# Tuning a nanobody against a DUF3168 domain-containing protein

The starting design was a nanobody (VHH) of 120 residues, modelled against the strands and neighboring loops of a DUF3168 domain-containing protein. All structures and outcomes here were computed, and experiments might show something different.

Target sequence: MIDILNKIYSVLKDDEKLMKILDVKNVKFNDYPDVKDITKPYVVLDDFDDPIPEVHYDGKRAAYSYIVQVDVFVKANADYNARLRRNEISQRISDLLWKELKAGQVSNLGNEYNKEFALYRSTRRYEAIFYEEEN

Starting nanobody: QVQLQESGGGLVQAGGSLRLSCAASGRTDGIRRMAWFRQTPGKEREFVAAIFMVSDIALYADSVKGRLTISRGNAKNTVSLQMNVLKPDDTAVYYCAANQSLRRSDYEYWGQGTQVTVSS

Backbone model:
């Protein structure tokens, strides 16, 4: 089985366009922030649960389904429109996951705005399928 | 909450072809994958093929690879199983199955099945 979160992290880190609007140090694994502490764009990669075996062939190669949740948080500020920046980051991540990993969006948990903390959030779930090497 | 309807089964001579179809209806949003299983009397259901509805990635049992092909149908939430070079051992009830849950490897919804009989 593969480390799906690290695989996604590497895809995001290597994208120059995304790294202009997101500090890679703010891409976290399973580490959801205290919303009062967010000042810069923040992304959580959540591997959801264990990979799901999809096919088993006579002790040969198996495919696994990896479900990953991606949360994007952007706080309102004076420098840019935070709602649009959240959308921009979320869309770029979606495009990269499809292009590099054939990971398609399987669930759209929606966009939200937390008025108390002026925080925009987007939550999407993606599915990637990878074969294990044959023994 | 999701209903699956298979069609296209029947009697065919060995070496022949059939095309099975399955249509999902009801609350079909978010169906993650659809699959075909088959069962002969006295045996457990066996996996045949699956297709992931977002990526179109298809997976096959080794016993059918190269002869059977799963694909998306033209209608939304429809899949087909093209069955070529059929053998008597392919005789079975073929079941369509669907999964909507992100946390399960099993299939939540099943059709009633369609009989495929391959005569020698």
């Amino acid at each position: 089985m593969i480390d799906i979160l690290n695989k996604i992290y590497s895809v995001l880190k290597d994208d120059e366009k995304l790294m202009k609007i997101l500090d890679v140090k703010n891409v976290k694994f399973n580490d959801y922030p205290d919303v009062k502490d967010i000042t810069k764009p923040y992304v959580v990669l959540d591997d959801f649960d264990d990979p799901i075996p999809e096919v088993h062939y006579d002790g040969k190669r198996a495919a696994y389904s990896y479900i990953v949740q991606v949360d994007v948080f952007v706080k309102a500020n004076a420098d840019y429109n935070a709602r649009l920046r959240r959308n921009e980051i979320s869309q770029r991540i979606s495009d990269l996951l499809w292009k590099e990993l054939k990971a398609g969006q399987v669930s759209n948990l929606g966009n939200e705005y937390n008025k108390e903390f002026a925080l925009y959030r987007s939550t999407r779930r993606y599915e990637a399928i990878f074969y294990e090497e044959e023994n | 909450q999701v209903q699956l309807q298979e069609s296209g089964g029947g009697l065919v001579q060995a070496g022949g072809s059939l095309r099975l179809s399955c249509a999902a209806s009801g609350r079909t949003d978010g169906i993650r994958r659809m699959a075909w299983f088959r069962q002969t009397p006295g045996k457990e259901r066996e996996f045949v093929a699956a297709i992931f509805m977002v990526s179109d990635i298809a997976l096959y049992a080794d016993s059918v690879k190269g002869r059977l092909t799963i694909s998306r149908g033209n209608a939304k939430n429809t899949v087909s199983l093209q069955m070529n070079v059929l053998k008597p051992d392919d005789t079975a009830v073929y079941y369509c199955a669907a999964n909507q849950s992100l946390r399960r490897s099993d299939y939540e919804y099943w059709g009633q099945g369609t009989q495929v009989t391959v005569s020698s």

Residues are numbered sequentially along each chain, not by an antibody scheme. Mutations always refer to the binder.

In CDR1, binder Arg32 formed salt bridges with target Glu54 and Glu127, and Arg33 also paired with Glu54. CDR2 supplied nonpolar contacts: Phe52 and Ile57 lay against target Ile129, Val54 against Gly104 and Val106, and Leu59 against a patch including Ala63 and Tyr131. In CDR3, Leu102 rested on target Ile67 and Val106, while Arg103 met Phe48 and Asp49. Framework residues reached target Val55 and Tyr57.

## 1. S55T + L102V + R104K

This design came out far behind the start in the prediction, and no reliable binding arrangement emerged. Binder Ser55 and Arg104 had only grazed the target, whereas Leu102 had lain against target Ile67 and Val106. The shorter valine may have fallen short of that patch, but the three effects could not be separated.

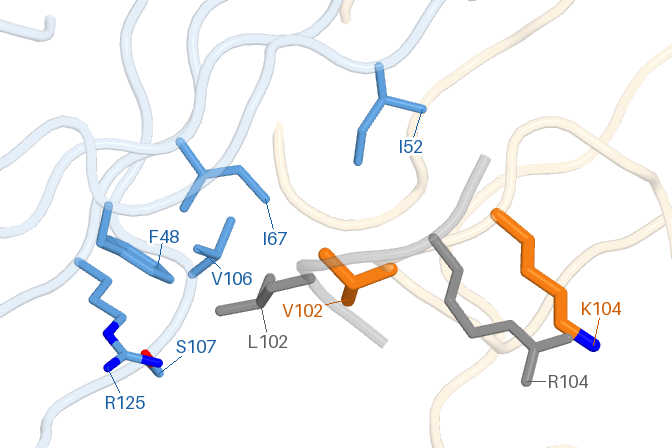
L102V and R104K near target Ile52, Ile67 and Val106, with old side chains in gray, new ones in orange and target residues in blue. The close-ups each come from a single predicted structure, whose polar contacts are dashed; the description keeps to bonds found in a majority of the models.

## 2. I57K + A58T

The modelled interaction got stronger, and this became the best design so far. Binder Lys57 kept isoleucine's contact with target Ile129, added a hydrogen bond to its backbone and reached Tyr131. Lysine plausibly suited the site because it combines a long nonpolar stem with a polar tip. Binder Thr58 made a backbone hydrogen bond with target Tyr131, which alanine had only brushed. Some packing was lost elsewhere, and neither mutation could be credited alone.

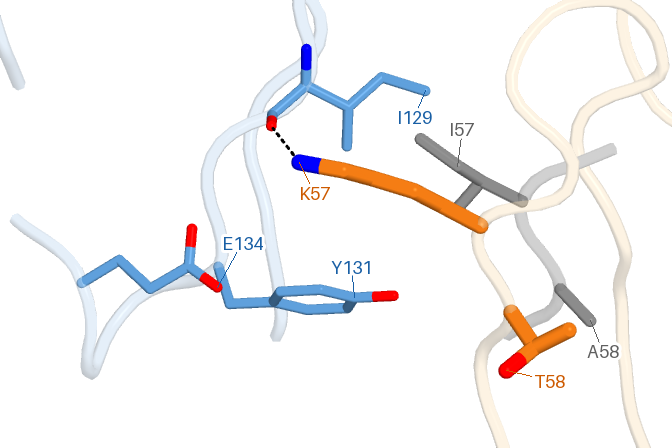
I57K and A58T beside target Ile129, Tyr131 and Glu134.

## 3. V54L + R103Y

These mutations were predicted to impair binding severely, leaving no dependable model of the complex. Binder Val54 had fitted against target Gly104 and Val106, where leucine may have been too long. Tyrosine at binder position 103 also removed the charge that had paired with target Asp49.

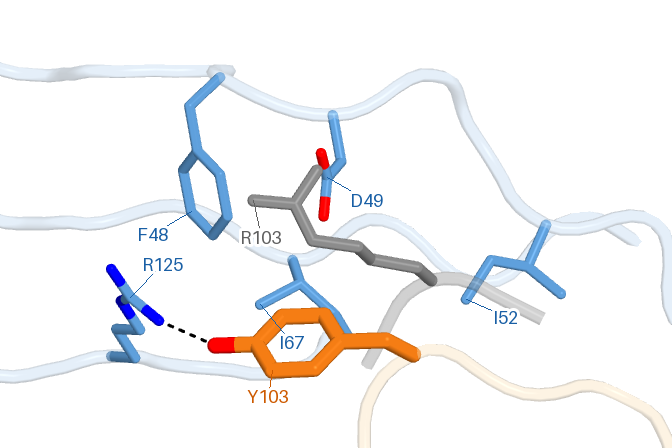
R103Y near target Phe48, Asp49 and Ile52.

## 4. K57Y + T58Y

The calculation strongly disfavored the two tyrosines and could not place the nanobody with confidence. Binder Lys57 and Thr58 had been hydrogen-bonded to target Ile129 and Tyr131. Two bulky rings may have been hard to accommodate along that strand.

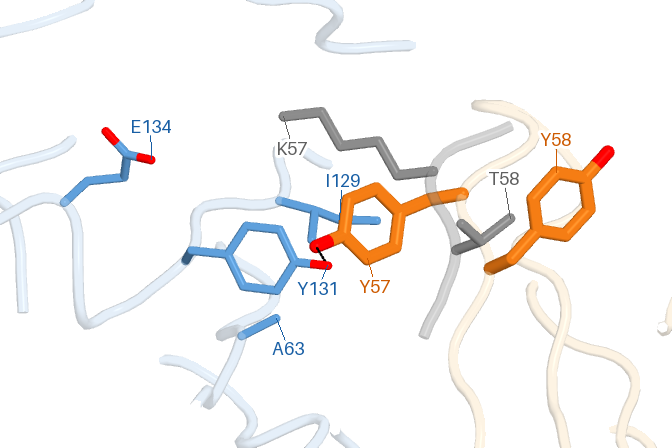
K57Y and T58Y with target Ala63, Ile129, Tyr131 and Glu134.

## 5. V54Q + T58Y

This pair was expected to hurt considerably. Yet binder Gln54 still lay against target Gly104 and Val106 and gained a backbone hydrogen bond with Gly104, while Tyr58 kept the backbone bond to target Tyr131. Only the packing of binder Arg32 on target Glu127 disappeared, so the contacts did not explain so large a decline.

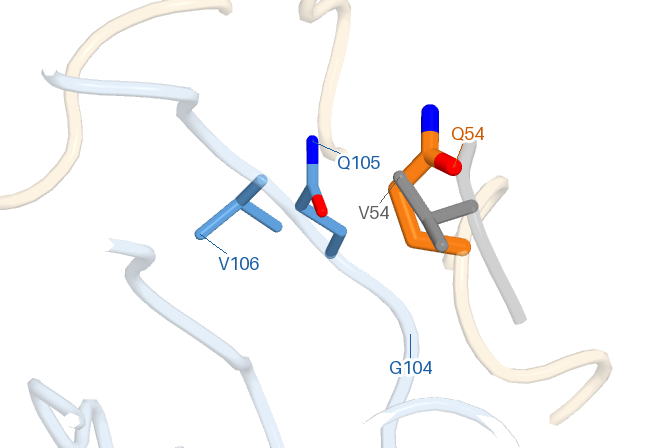
V54Q beside target Gly104, Gln105 and Val106.

## 6. R103K

The prediction was essentially unchanged, and the best design so far kept its arginine. Lysine preserved both the contact with target Phe48 and the salt bridge with Asp49, suggesting that either long, positive side chain could serve. Elsewhere, binder Asp62 gained a salt bridge with target Lys60, while binder Leu102 lost contact with target Ile67.

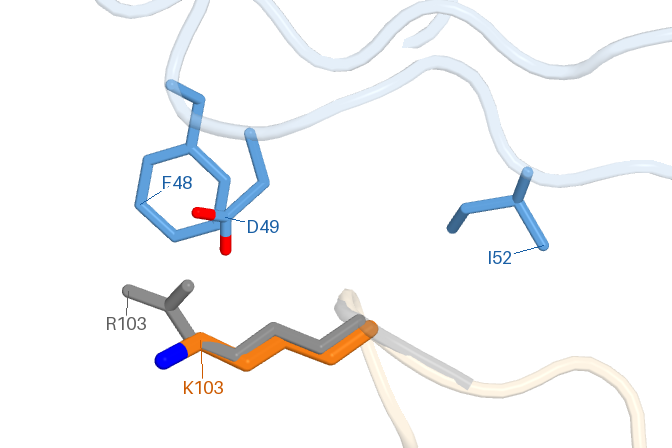
R103K near target Phe48, Asp49 and Ile52.

## 7. R32Y + S55A + S105H

The modelled interaction got much weaker, with no trustworthy placement of the binder. Its Arg32 had formed salt bridges with target Glu54 and Glu127 and a hydrogen bond with Ser65, whereas both replaced serines had been peripheral. Losing a positive charge beside two glutamates was a plausible cause, though it was not tested alone.

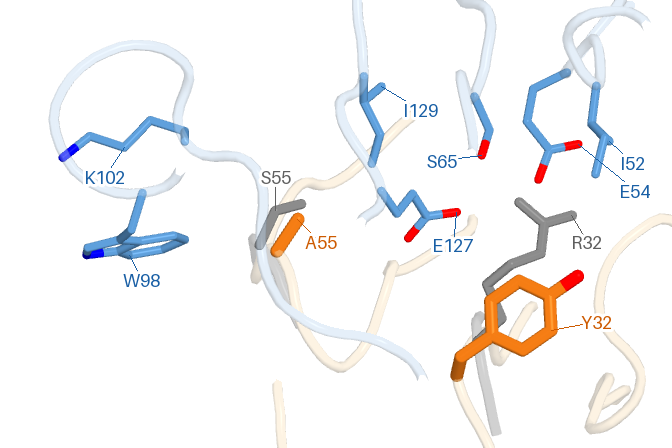
R32Y and S55A with target Glu54, Ser65, Trp98 and Glu127.

## 8. L102R

This single mutation put the design far behind in the prediction, and the binding arrangement became uncertain. Binder Leu102 had covered target Ile67 and Val106. Arginine's long, charged side chain was probably a poor match for that nonpolar patch.

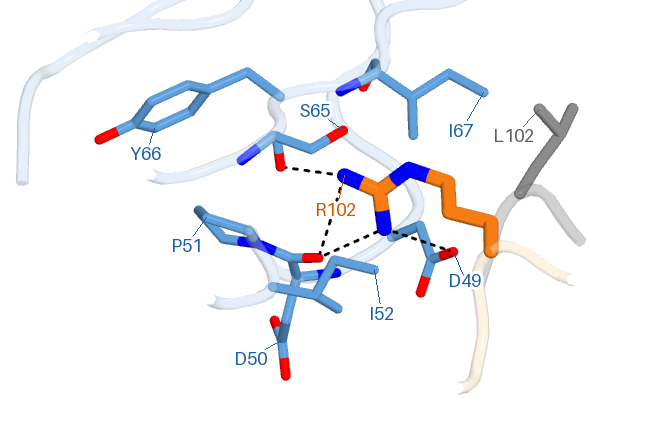
L102R near target Asp49, Ile52, Ser65 and Ile67.

## 9. Y107F

Removing one hydroxyl group was predicted to improve binding, and Phe107 joined Lys57 and Thr58 in the best design so far. Binder Tyr107 had made no consistent target contact, and phenylalanine only brushed target Tyr57. Packing appeared elsewhere, however: binder Arg33 against target Glu54, Phe47 against His56, and Leu59 against Ala62. The benefit may therefore have been indirect, with the less polar ring letting the surfaces settle together.

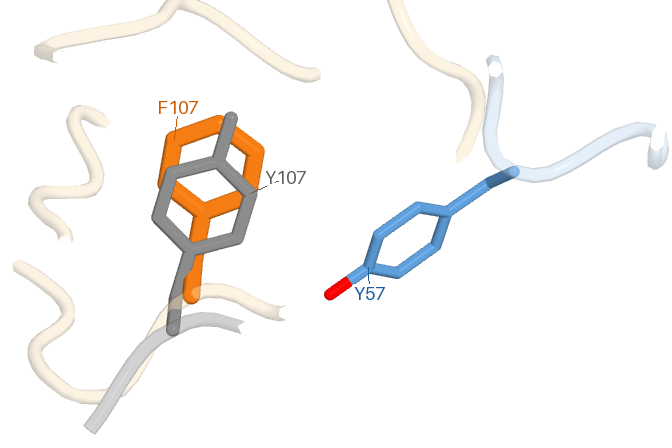
Y107F beside target Tyr57.

## 10. K57I + T58P + S105A

This combination was heavily disfavored by the calculation. Binder Ile57 retained contact with target Ile129 but lost the hydrogen bond and the reach to Tyr131. Proline, which has no backbone NH, did not keep the bond from binder position 58 to target Tyr131. Binder Ser105 had by now been hydrogen-bonding to target Glu54 and the backbone of Pro53, and alanine did neither. Together, these polar losses probably accounted for the decline.

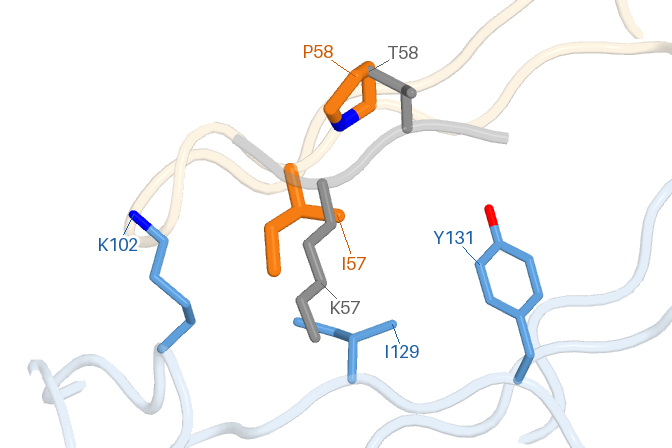
K57I and T58P with target Lys102, Ile129 and Tyr131.

## 11. L102M

Methionine was expected to hurt binding substantially, despite being nonpolar. It kept the contact with target Val106 but not Ile67, and neighboring binder Arg103 no longer lay against target Phe48. Shape evidently mattered too: branched leucine seemed to fit this patch better than a flexible, unbranched chain.

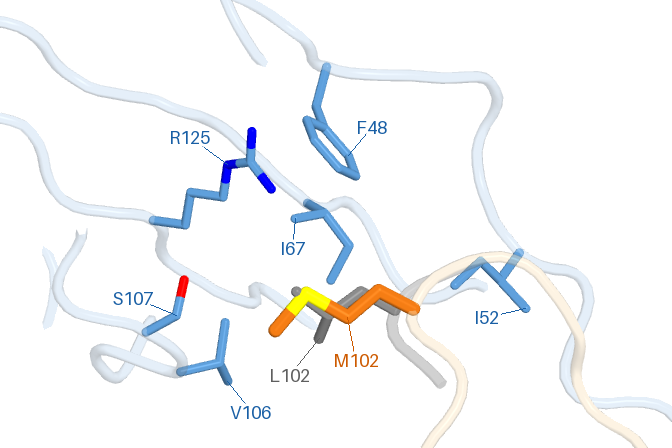
L102M near target Phe48, Ile67, Val106 and Arg125.

## 12. S55T + S105R + F107Y

The modelled interaction weakened sharply, and the nanobody shifted on the target. Binder Thr55 gained packing against target Trp98, but Arg105 traded serine's hydrogen bonds for packing on target Pro53, and the restored Tyr107 made no lasting contact. Binder Lys57 also lost its bond to target Ile129 and its contact with Tyr131. The new packing apparently did not make up for these losses.

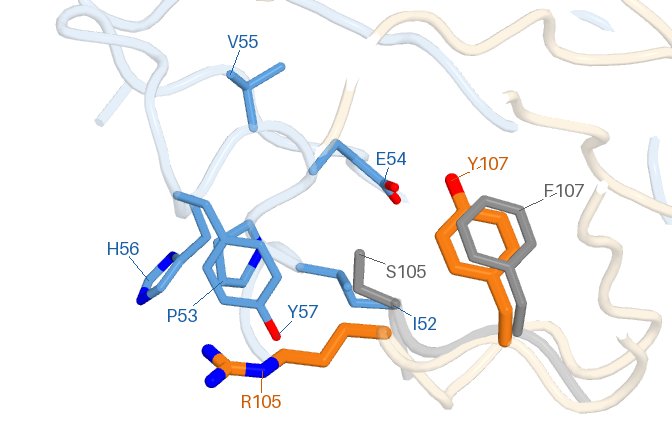
S105R and F107Y along target Pro53, Glu54, His56 and Tyr57.

## 13. K57F + S105W

This design finished well behind in the prediction. Binder Phe57 lay against target Ile129 and Tyr131, as lysine had, but its ring could not supply the hydrogen bond. Binder Trp105 only skimmed target Ile52 and Pro53, without serine's bonds, and binder Arg32 lost its salt bridge with target Glu54. Added bulk seemed a poor exchange for these polar contacts.

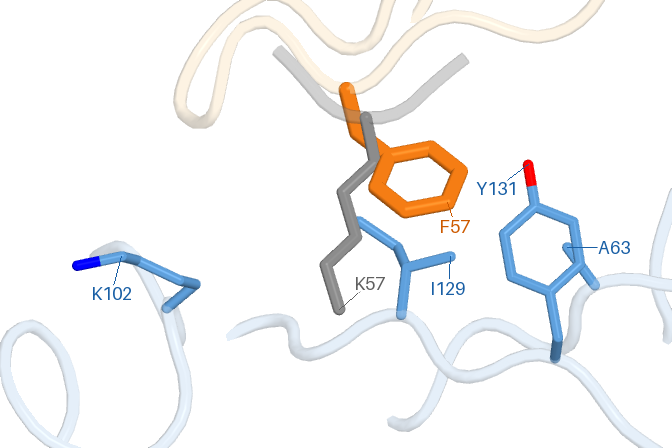
K57F with target Ala63, Lys102, Ile129 and Tyr131.

## 14. L102T + S105M + F107M

These mutations were predicted to impair binding greatly. The smaller, polar binder Thr102 only grazed target Ile67 and Arg125, giving up leucine's packing. Binder Met105 lost serine's hydrogen bonds, while Met107 brushed target Tyr57 much as phenylalanine had. The salt bridge from binder Arg32 to target Glu54 also disappeared, so several losses probably contributed.

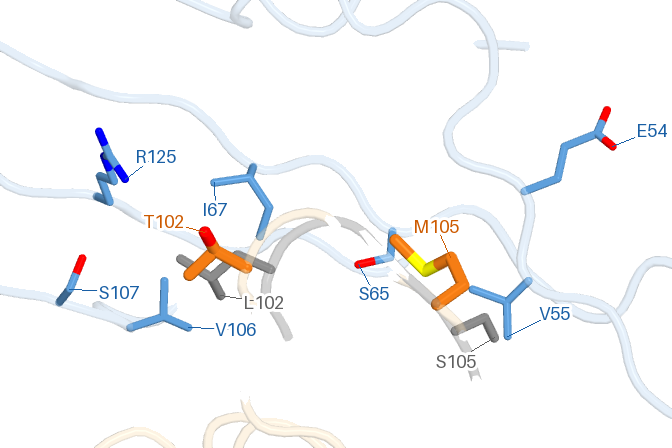
S105M and L102T near target Glu54, Val55, Ile67 and Val106.

## 15. S55N + N99L + R104S

The calculation favored this design, and all three mutations were carried into the best design so far. Where serine had hardly touched, binder Asn55 lay against target Trp98 and hydrogen-bonded to the backbone of Lys102, a pairing well suited to an amide. Binder Leu99 and Ser104 made no consistent target contact.

CDR1 also rearranged. Binder Arg33 left its packing on target Glu54 for Val55, a hydrogen bond with Tyr57 and a salt bridge with Glu127, while binder Arg32 lost its bridge to Glu54. Asn55 offered the most direct explanation, but indirect help from the other mutations remained possible.

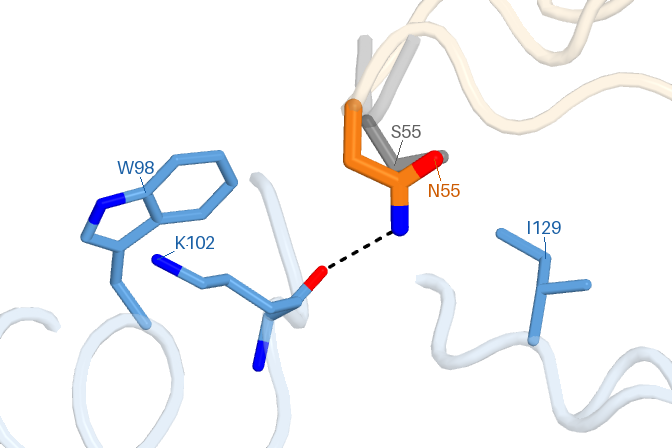
S55N beside target Trp98, Lys102 and Ile129.

## 16. G30N + F52Y + F107L

The modelled interaction became far weaker, and no credible complex emerged. Binder Phe52 had rested on target Ile129, and Phe107 had by now settled against target Tyr57. An added hydroxyl at the first site or a lost ring at the second could have been costly, as could replacing flexible binder Gly30 near target Val106.

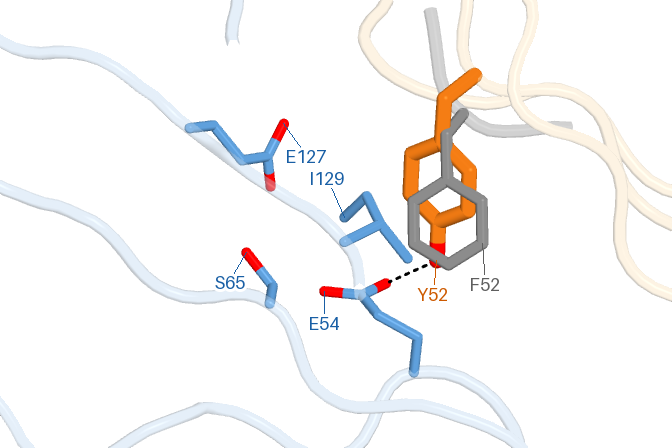
F52Y with target Glu54, Ser65, Glu127 and Ile129.

## 17. L59F

This mutation alone was expected to hurt badly, and it left the nanobody's position unresolved. Binder Leu59 had nestled among target Tyr57, Ala62, Ala63 and Tyr131. Phenylalanine's larger, rigid ring probably did not fit the same space.

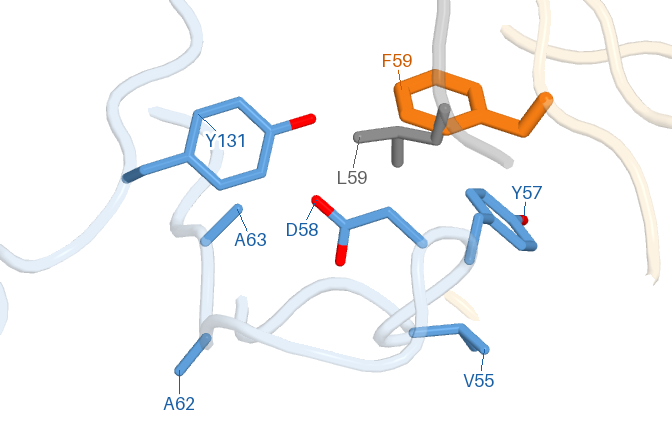
L59F among target Tyr57, Ala62, Ala63 and Tyr131.

## 18. N55D + L59V + R103K

The design came out far behind in the prediction, and the binder moved. Its Asp55 left target Trp98 and Lys102 for Tyr131, consistent with a carboxylate being unable to donate asparagine's hydrogen bond. The shorter binder Val59 kept only target Tyr57 from leucine's pocket, and binder Arg33 lost its contacts with target Val55 and Tyr57. Binder Lys103 formed a salt bridge with target Asp49. Since R103K had been neutral in an earlier design, the other two mutations were the likelier causes.

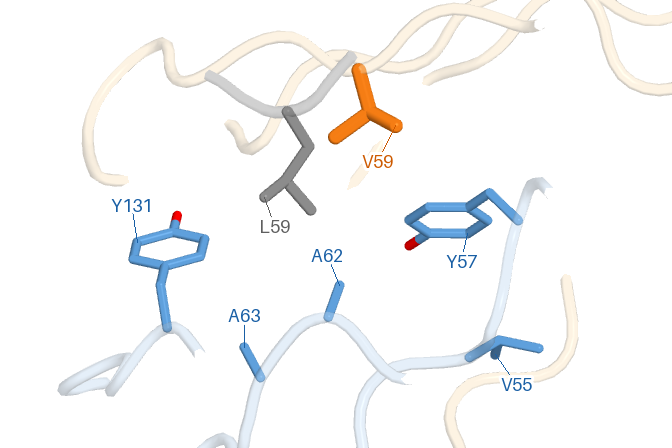
L59V among target Val55, Tyr57, Ala62, Ala63 and Tyr131.

## The resulting design

Design 15 was the best overall, carrying S55N + I57K + A58T + N99L + R104S + Y107F. It was predicted to bind far better than the start, with a confidently modelled interface.

Final nanobody: QVQLQESGGGLVQAGGSLRLSCAASGRTDGIRRMAWFRQTPGKEREFVAAIFMVNDKTLYADSVKGRLTISRGNAKNTVSLQMNVLKPDDTAVYYCAALQSLRSSDFEYWGQGTQVTVSS

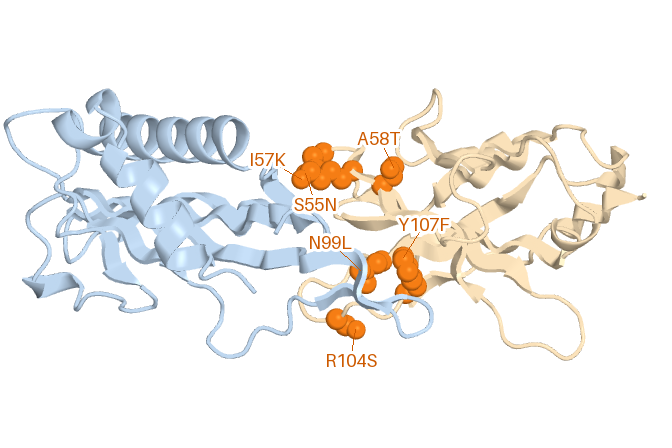
The final complex, with the target in pale blue, the binder in pale orange and the side chains that differ from the start as orange spheres.

## What this target wants from a binder

The predictions favored an interface built around CDR2. Binder Lys57 lay along target Ile129 and Tyr131, bonded to the backbone of Ile129 and, in the final model, paired with Glu134. Binder Thr58 added a backbone bond to target Tyr131, and the amide of binder Asn55 served target Trp98 and Lys102. These residues arrived in combinations, so their individual contributions remained uncertain.

Nonpolar sites appeared to need a close fit. The clearest cases were binder Leu59, in the pocket of target Tyr57, Ala62, Ala63 and Tyr131, and binder Leu102, finally against target Val106 and Arg125. Single substitutions at both were strongly disfavored. Binder Phe52 and Val54 covered target Ile129 and Val106, while binder Phe37, Phe47, Ala50 and Phe107 gathered around target Tyr57. Charge complemented this packing, with binder Arg32 and Arg33 facing target Glu127 and binder Asp62 facing target Lys60.

On the binder, the predictions favored keeping both leucines, a positive charge at 32, a small polar serine at 105 and phenylalanine over tyrosine at 107. They argued against aromatic rings at 57 to 59, proline at 58 and a negative charge at 55, although most of those warnings came from combined mutations.